The target is a bacterial acyl carrier protein.

Target sequence: METKFLEQFTELLEMEQPVKLNDIFREYENWDSLAYLSVISFVDEEYGIVIPREEFGKMKTVKDIIDYIAANS

Starting minibinder sequence: SAILREIRQHHADLRRFAAERLGITDAEFYAVFSEDGGLERVLREKGAPGTEAGQEFTADAARLTELASAYVRERRRNQ

Modelled complex:
């Protein structure tokens, strides 16, 4: 699950380098409101999970997103 | 892809409109999408609820959200 998620997340955001678990995603140079919307939509479509805005605001790393998906699957 | 280019153009146009017409900063623009009630709060702080510019921004922000969802669906179809 983690390896596939990292590959999909890398492709979704069109990152030049593979995304790593401990990356702070808001620090990506290309992080903006479109990146936010794309990630929320991706998690909803791929995992059937709608992450509430308050909960997403607490997340710092890519691993935090994965942990949320695992806890709510 | 062509859909991603259109989404990026719409995003850039909306960001410019927000800054020039409503005085919305980049941080406020992000909050519009990322905070519960963020759109309403930002428009209220700018004195814009019910104005033509505020209504246009609201409609265009909704369209951007729809386009992001469409991009994700298109990407899944092409897997």
């Amino acid at each position: 699950m983690e390896t596939k998620f990292l590959e999909q997340f890398t492709e979704l955001l069109e990152m030049e380098q593979p995304v790593k678990l401990n990356d702070i995603f808001r620090e990506y140079e290309n992080w903006d409101s479109l990146a936010y919307l794309s990630v929320i939509s991706f998690v909803d479509e791929e995992y059937g999970i709608v992450i509430p805005r308050e909960e997403f605001g607490k997340m710092k790393t890519v691993k935090d997103i994965i942990d949320y998906i695992a806890a709510n699957s | 892809s062509a859909i991603l280019r259109e989404i990026r153009q719409h995003h850039a146009d909306l960001r410019r409109f927000a800054a020039e017409r409503l005085g919305i900063t980049d941080a406020e623009f992000y909050a519009v999408f990322s905070e519960d009630g963020g759109l309403e709060r930002v428009l209220r702080e700018k004195g814009a609820p019910g104005t033509e510019a505020g209504q246009e921004f609201t409609a265009d922000a909704a369209r951007l959200t729809e386009l992001a969802s469409a991009y994700v669906r298109e990407r899944r179809r092409n897997q």

All structures and binding effects here are model predictions, not experimental findings.

Does arginine in place of the binder's Ser69 make a better or a worse binder?

Result: A better binder is predicted, and the mutation is kept. This helix 4 position loses its hydrogen bond to target Ser41, while binder Tyr71 gains packing against target Leu12. Since the arginine only grazes Ser41, the benefit may be indirect.

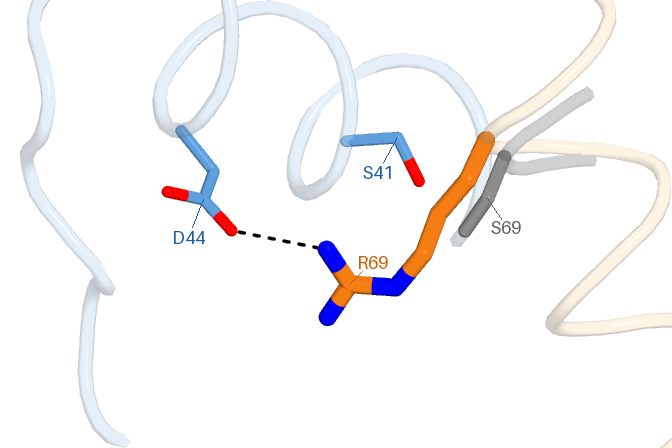
Arginine (orange) in place of Ser69 (gray), with target Ser41 and Asp44 (blue). Only one of the repeated predictions is pictured each time, with dashes for its possible hydrogen bonds; the text follows the consensus of the predictions, so the two can differ.

Should we worry that lysine in place of Val72 might wreck binding?

Result: Yes, predicted binding is far worse than for the best design so far. The helix 4 valine rests against target Ser41, Phe42 and Glu45, and the mutant cannot be placed reliably. A long, charged chain probably suits this partly nonpolar spot poorly.

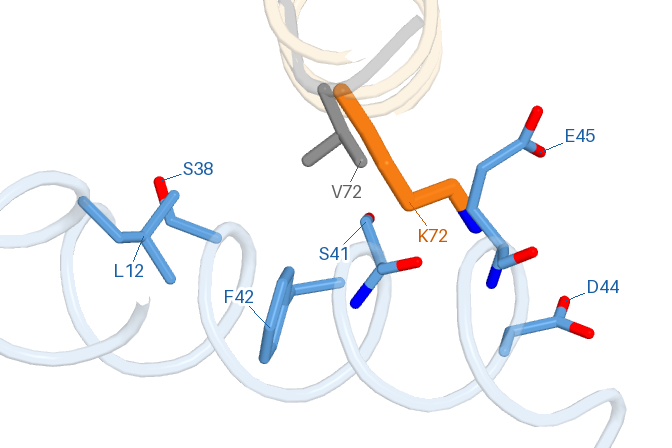
Lysine in place of Val72, overlaid on the earlier pose, with target Ser41, Phe42 and Glu45.

What is the verdict on aspartate in place of the binder's Phe33?

Result: Unfavourable; modelled binding falls sharply. This helix 2 phenylalanine lies against target Ser33, Tyr36 and Leu37 and makes a backbone hydrogen bond to Arg53. The mutant has no dependable pose, plausibly because a small carboxylate cannot cover that hydrophobic surface.

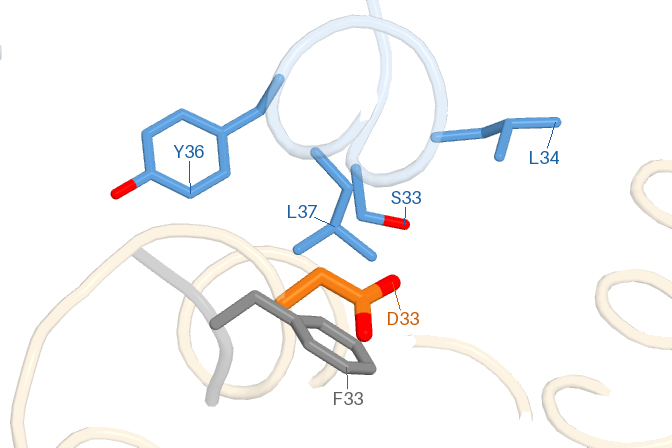
Aspartate in place of Phe33, overlaid on the earlier pose, with target Ser33, Tyr36 and Leu37.

With histidine in place of Ala68, does binding go down?

Result: Yes, it is predicted to drop a long way. The helix 4 alanine sits against target Leu37, and with histidine the binding geometry becomes uncertain. There may be too little room for a ring.

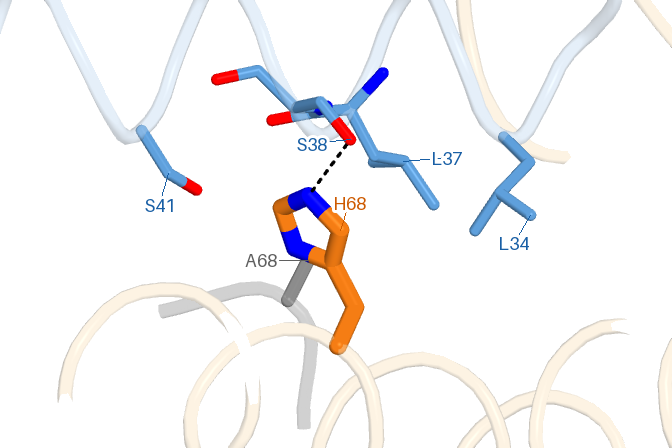
Histidine in place of Ala68, with target Leu34, Leu37, Ser38 and Ser41.

Does histidine in place of Arg76 improve binding, or is it a liability?

Result: It is a predicted liability, so arginine stays. Salt bridges and packing from helix 4 to target Glu45 and Glu46 give way to a hydrogen bond with Glu46, and binder Tyr71 loses its packing on target Leu12. A shorter, mostly neutral side chain likely matches this acidic patch less well.

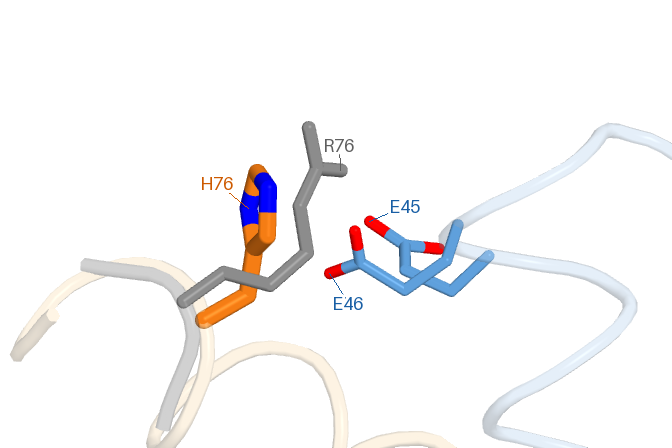
Histidine in place of Arg76, with target Glu45 and Glu46.

Is the binder better or worse with alanine in place of Gly38?

Result: Neither; computed binding stays comparable, and glycine is retained. This helix 3 position makes no lasting contact with the target in either form.

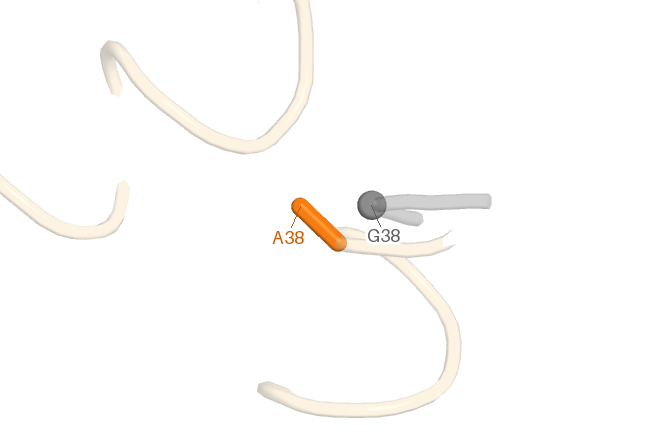
Alanine in place of Gly38, with no target residue near enough to draw.

Is arginine in place of Ala68 cause for concern?

Result: Yes, binding is predicted to worsen greatly. Where alanine fits against target Leu37, arginine leaves no trustworthy pose. As with histidine, crowding is a likely cause.

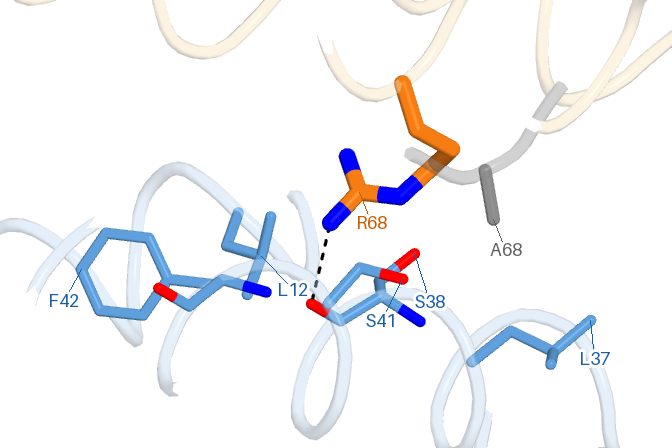
Arginine in place of Ala68, with target Leu37, Ser38, Ser41 and Phe42.

How should we judge isoleucine in place of Leu64?

Result: Neutral; predicted binding is flat, and leucine stays. Contact from this helix 4 position to target Leu37 thins, and binder Phe29 leaves target Ser33, but binder Arg8 gains packing on target Leu34. These shifts may cancel.

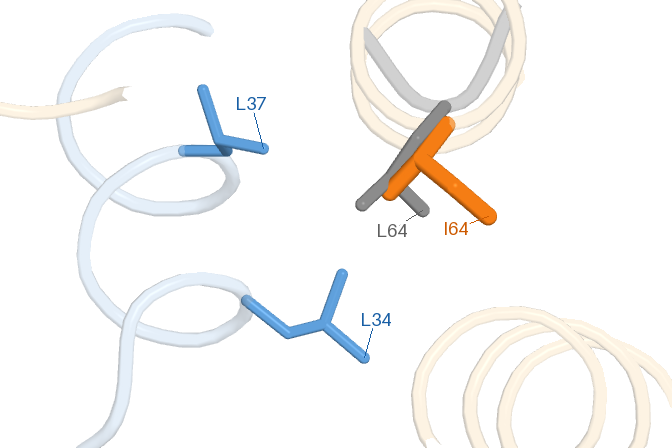
Isoleucine in place of Leu64, with target Leu34 and Leu37.

Does binding fall with lysine in place of Ala68 and isoleucine in place of Arg69?

Result: Yes, steeply in the model, and neither mutation is kept. The original residues touch target Leu37 and, faintly, Ser41; the mutant has no reliable placement. Crowding at position 68 would fit the earlier mutants, though the two effects cannot be separated.

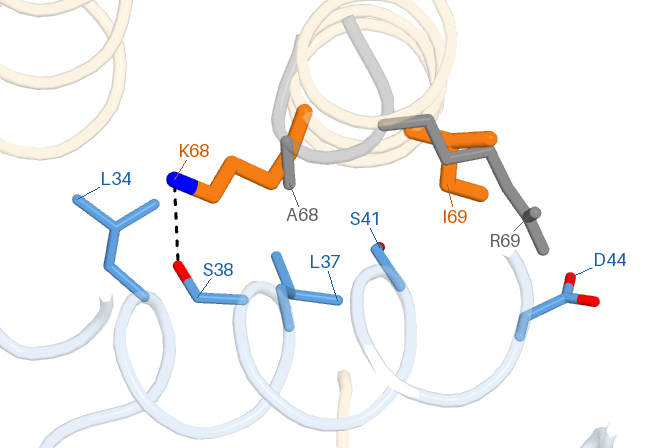
Lysine in place of Ala68 and isoleucine in place of Arg69, with target Leu37, Ser38 and Ser41.

Do glutamate in place of Pro49 and phenylalanine in place of Arg75 help or hinder?

Result: They greatly improve predicted binding, and this mutant becomes the best design so far. Position 75, on helix 4, gives up a salt bridge to target Glu11 but extends its packing from Glu11 and Leu12 to Gln8 and Phe42. Binder Arg69 gains a salt bridge to target Glu45, and binder Arg76 now meets Phe42 too. An aromatic ring filling a hydrophobic patch is a plausible explanation, but the loop mutation at 49, though it makes no steady contact, may contribute.

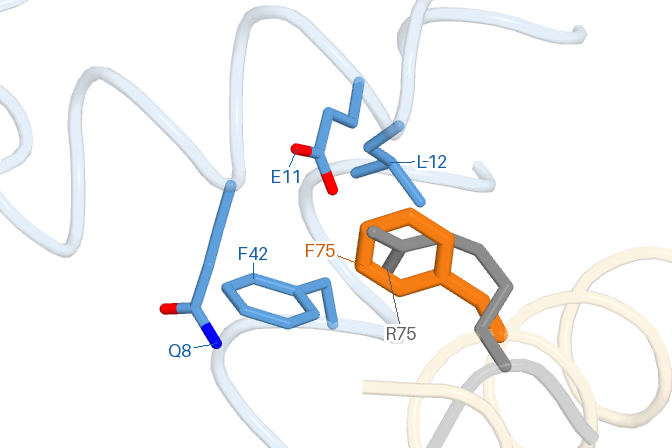
Phenylalanine in place of Arg75, with target Gln8, Glu11, Leu12 and Phe42.

Do threonine in place of Phe75 and histidine in place of Gln79 give a better or a worse binder?

Result: A far worse one, by prediction, so both are dropped. Threonine reaches only target Glu11, abandoning Gln8, Leu12 and Phe42, and binder Arg76 also loses Phe42. The binder's last residue hydrogen-bonds to Glu11 either way, which points to the lost ring without proving it responsible.

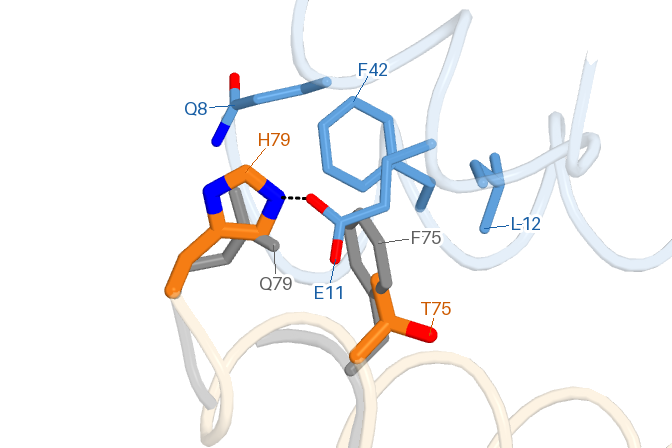
Threonine in place of Phe75 and histidine in place of Gln79, with target Gln8, Glu11, Leu12 and Phe42.

Should we fear for binding with alanine in place of Ile7?

Result: No, it is expected to enhance binding, and it joins the best design so far. This helix 1 position still touches target Leu34, while binder His11 loses its hydrogen bond to target Ser33 and binder Arg69 its salt bridge to target Glu45. The contacts do not explain the gain; perhaps a small residue fits more easily.

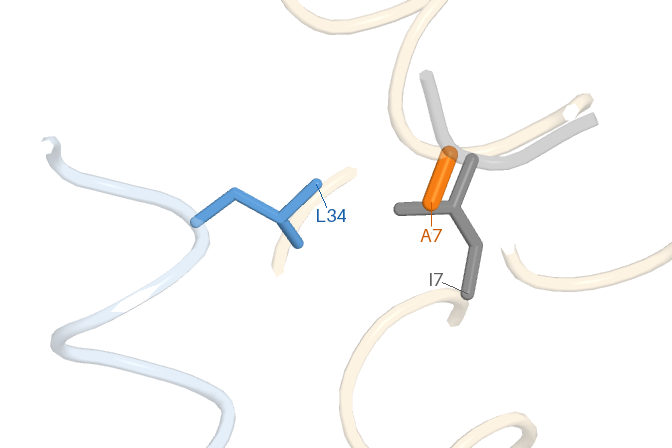
Alanine in place of Ile7, with target Leu34.

What verdict does serine in place of Ala7 earn?

Result: Neutral; modelled binding is level, and alanine stays. Serine also touches target Leu34, the His11 and Arg69 interactions just lost return, and Arg69 packs against target Ser41. Small size may matter more here than those polar contacts.

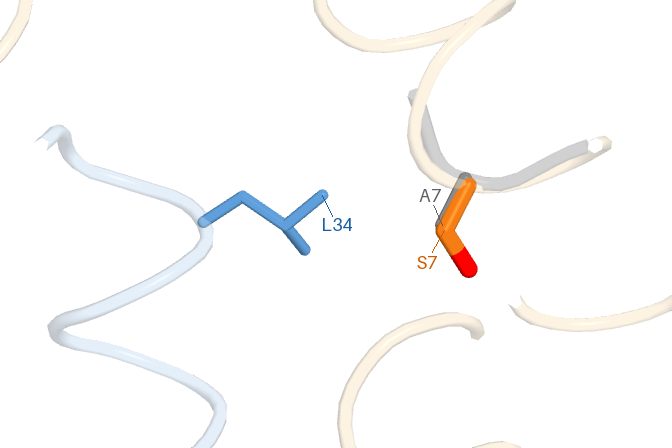
Serine in place of Ala7, with target Leu34.

Does binding weaken with tyrosine in place of the binder's Ser34?

Result: Yes, it is predicted to weaken, so serine remains. The helix 2 tyrosine keeps contact with target Tyr36 and adds a hydrogen bond to Trp31, but binder Tyr30 loses its packing against target Trp31, Asp32 and Ser33. The new ring seems to disturb a more useful neighbour.

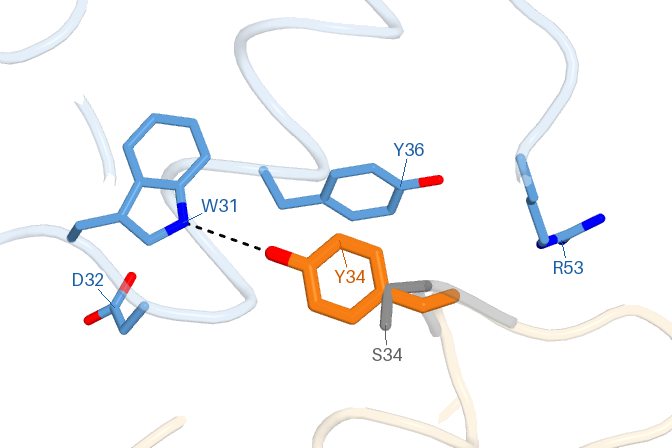
Tyrosine in place of Ser34, with target Trp31, Asp32, Tyr36 and Arg53.

Is tryptophan in place of Arg73 an asset or a liability?

Result: Neither; it is predicted to be neutral and is not adopted. On helix 4, a salt bridge to target Glu45 becomes a hydrogen bond with packing, and binder Arg76 loses its own bridge to Glu45. The added surface may offset the lost charge pairing.

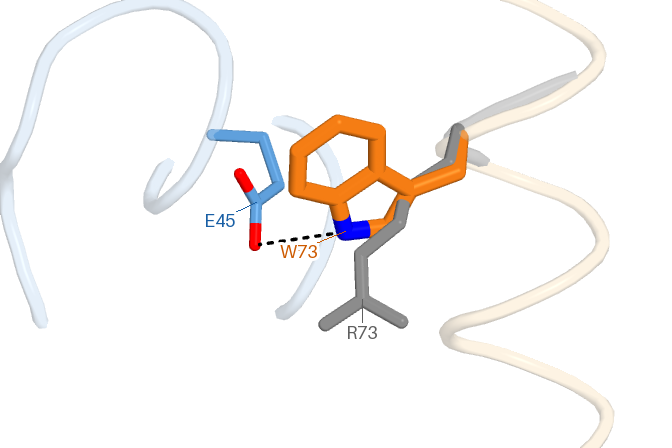
Tryptophan in place of Arg73, with target Glu45.

Is the binder better or worse with glycine in place of Phe33 and aspartate in place of Ala68?

Result: Far worse, according to the model, and both are discarded. Glycine only skims target Ser33, Tyr36 and Arg53, and binder Ala7, Phe29 and Tyr30 lose packing on target Leu34, Ser33 and Tyr36 respectively. Aspartate meets target Leu34 and Leu37 and hydrogen-bonds to Ser38 and Ser41, and further hydrogen bonds form elsewhere. These apparently cannot make up for the missing ring, a charge beside leucines, or both.

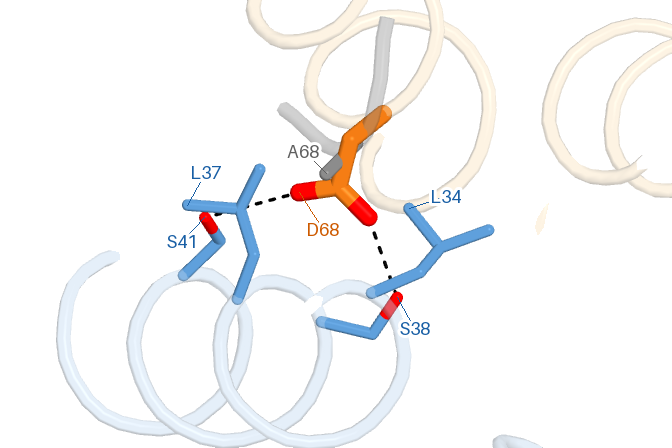
Aspartate in place of Ala68, with target Leu34, Leu37, Ser38 and Ser41.

Need we worry about isoleucine in place of Leu4?

Result: No, it seems to leave predicted binding alone, and leucine is kept. The helix 1 leucine lies against target Glu14, whereas isoleucine only brushes Glu14 and Leu34, suggesting that this contact matters little.

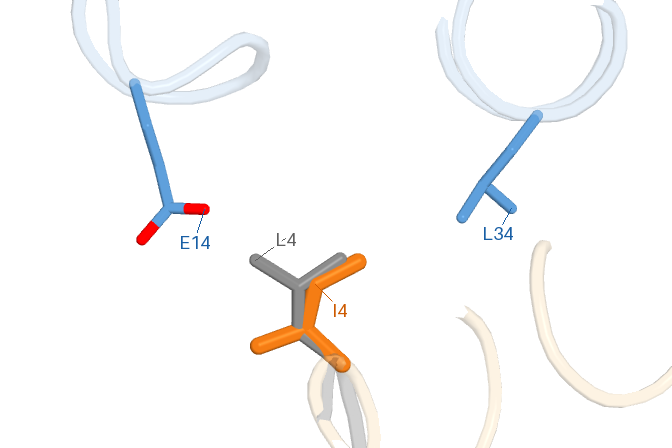
Isoleucine in place of Leu4, with target Glu14 and Leu34.

The best design overall, predicted to bind far better than the start and with a confidently modelled interface, has alanine in place of Ile7, glutamate in place of Pro49, arginine in place of Ser69 and phenylalanine in place of Arg75.

Final sequence: SAILREARQHHADLRRFAAERLGITDAEFYAVFSEDGGLERVLREKGAEGTEAGQEFTADAARLTELARAYVREFRRNQ

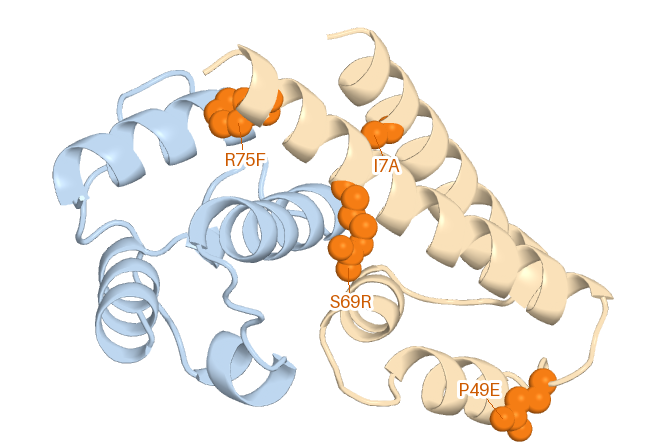
The final complex, with the target pale blue, the binder pale orange and the mutated side chains as orange spheres.

The predictions favour a binder that grips this target with nonpolar side chains on helices 2 and 4: an aromatic ring at 33 against target Tyr36 and Leu37, probably another at 75 against target Leu12 and Phe42, a compact valine at 72 and a small alanine at 68. They also favour a small residue at binder position 7 beside target Leu34, arginine at 76 facing target Glu45 and Glu46, and room for binder Tyr30 to lie along target Trp31 to Ser33. They disfavour bulk or charge at binder position 68, aspartate at 33, lysine at 72 and a large ring at 34, and they suggest that extra hydrogen bonds are a poor trade for established packing.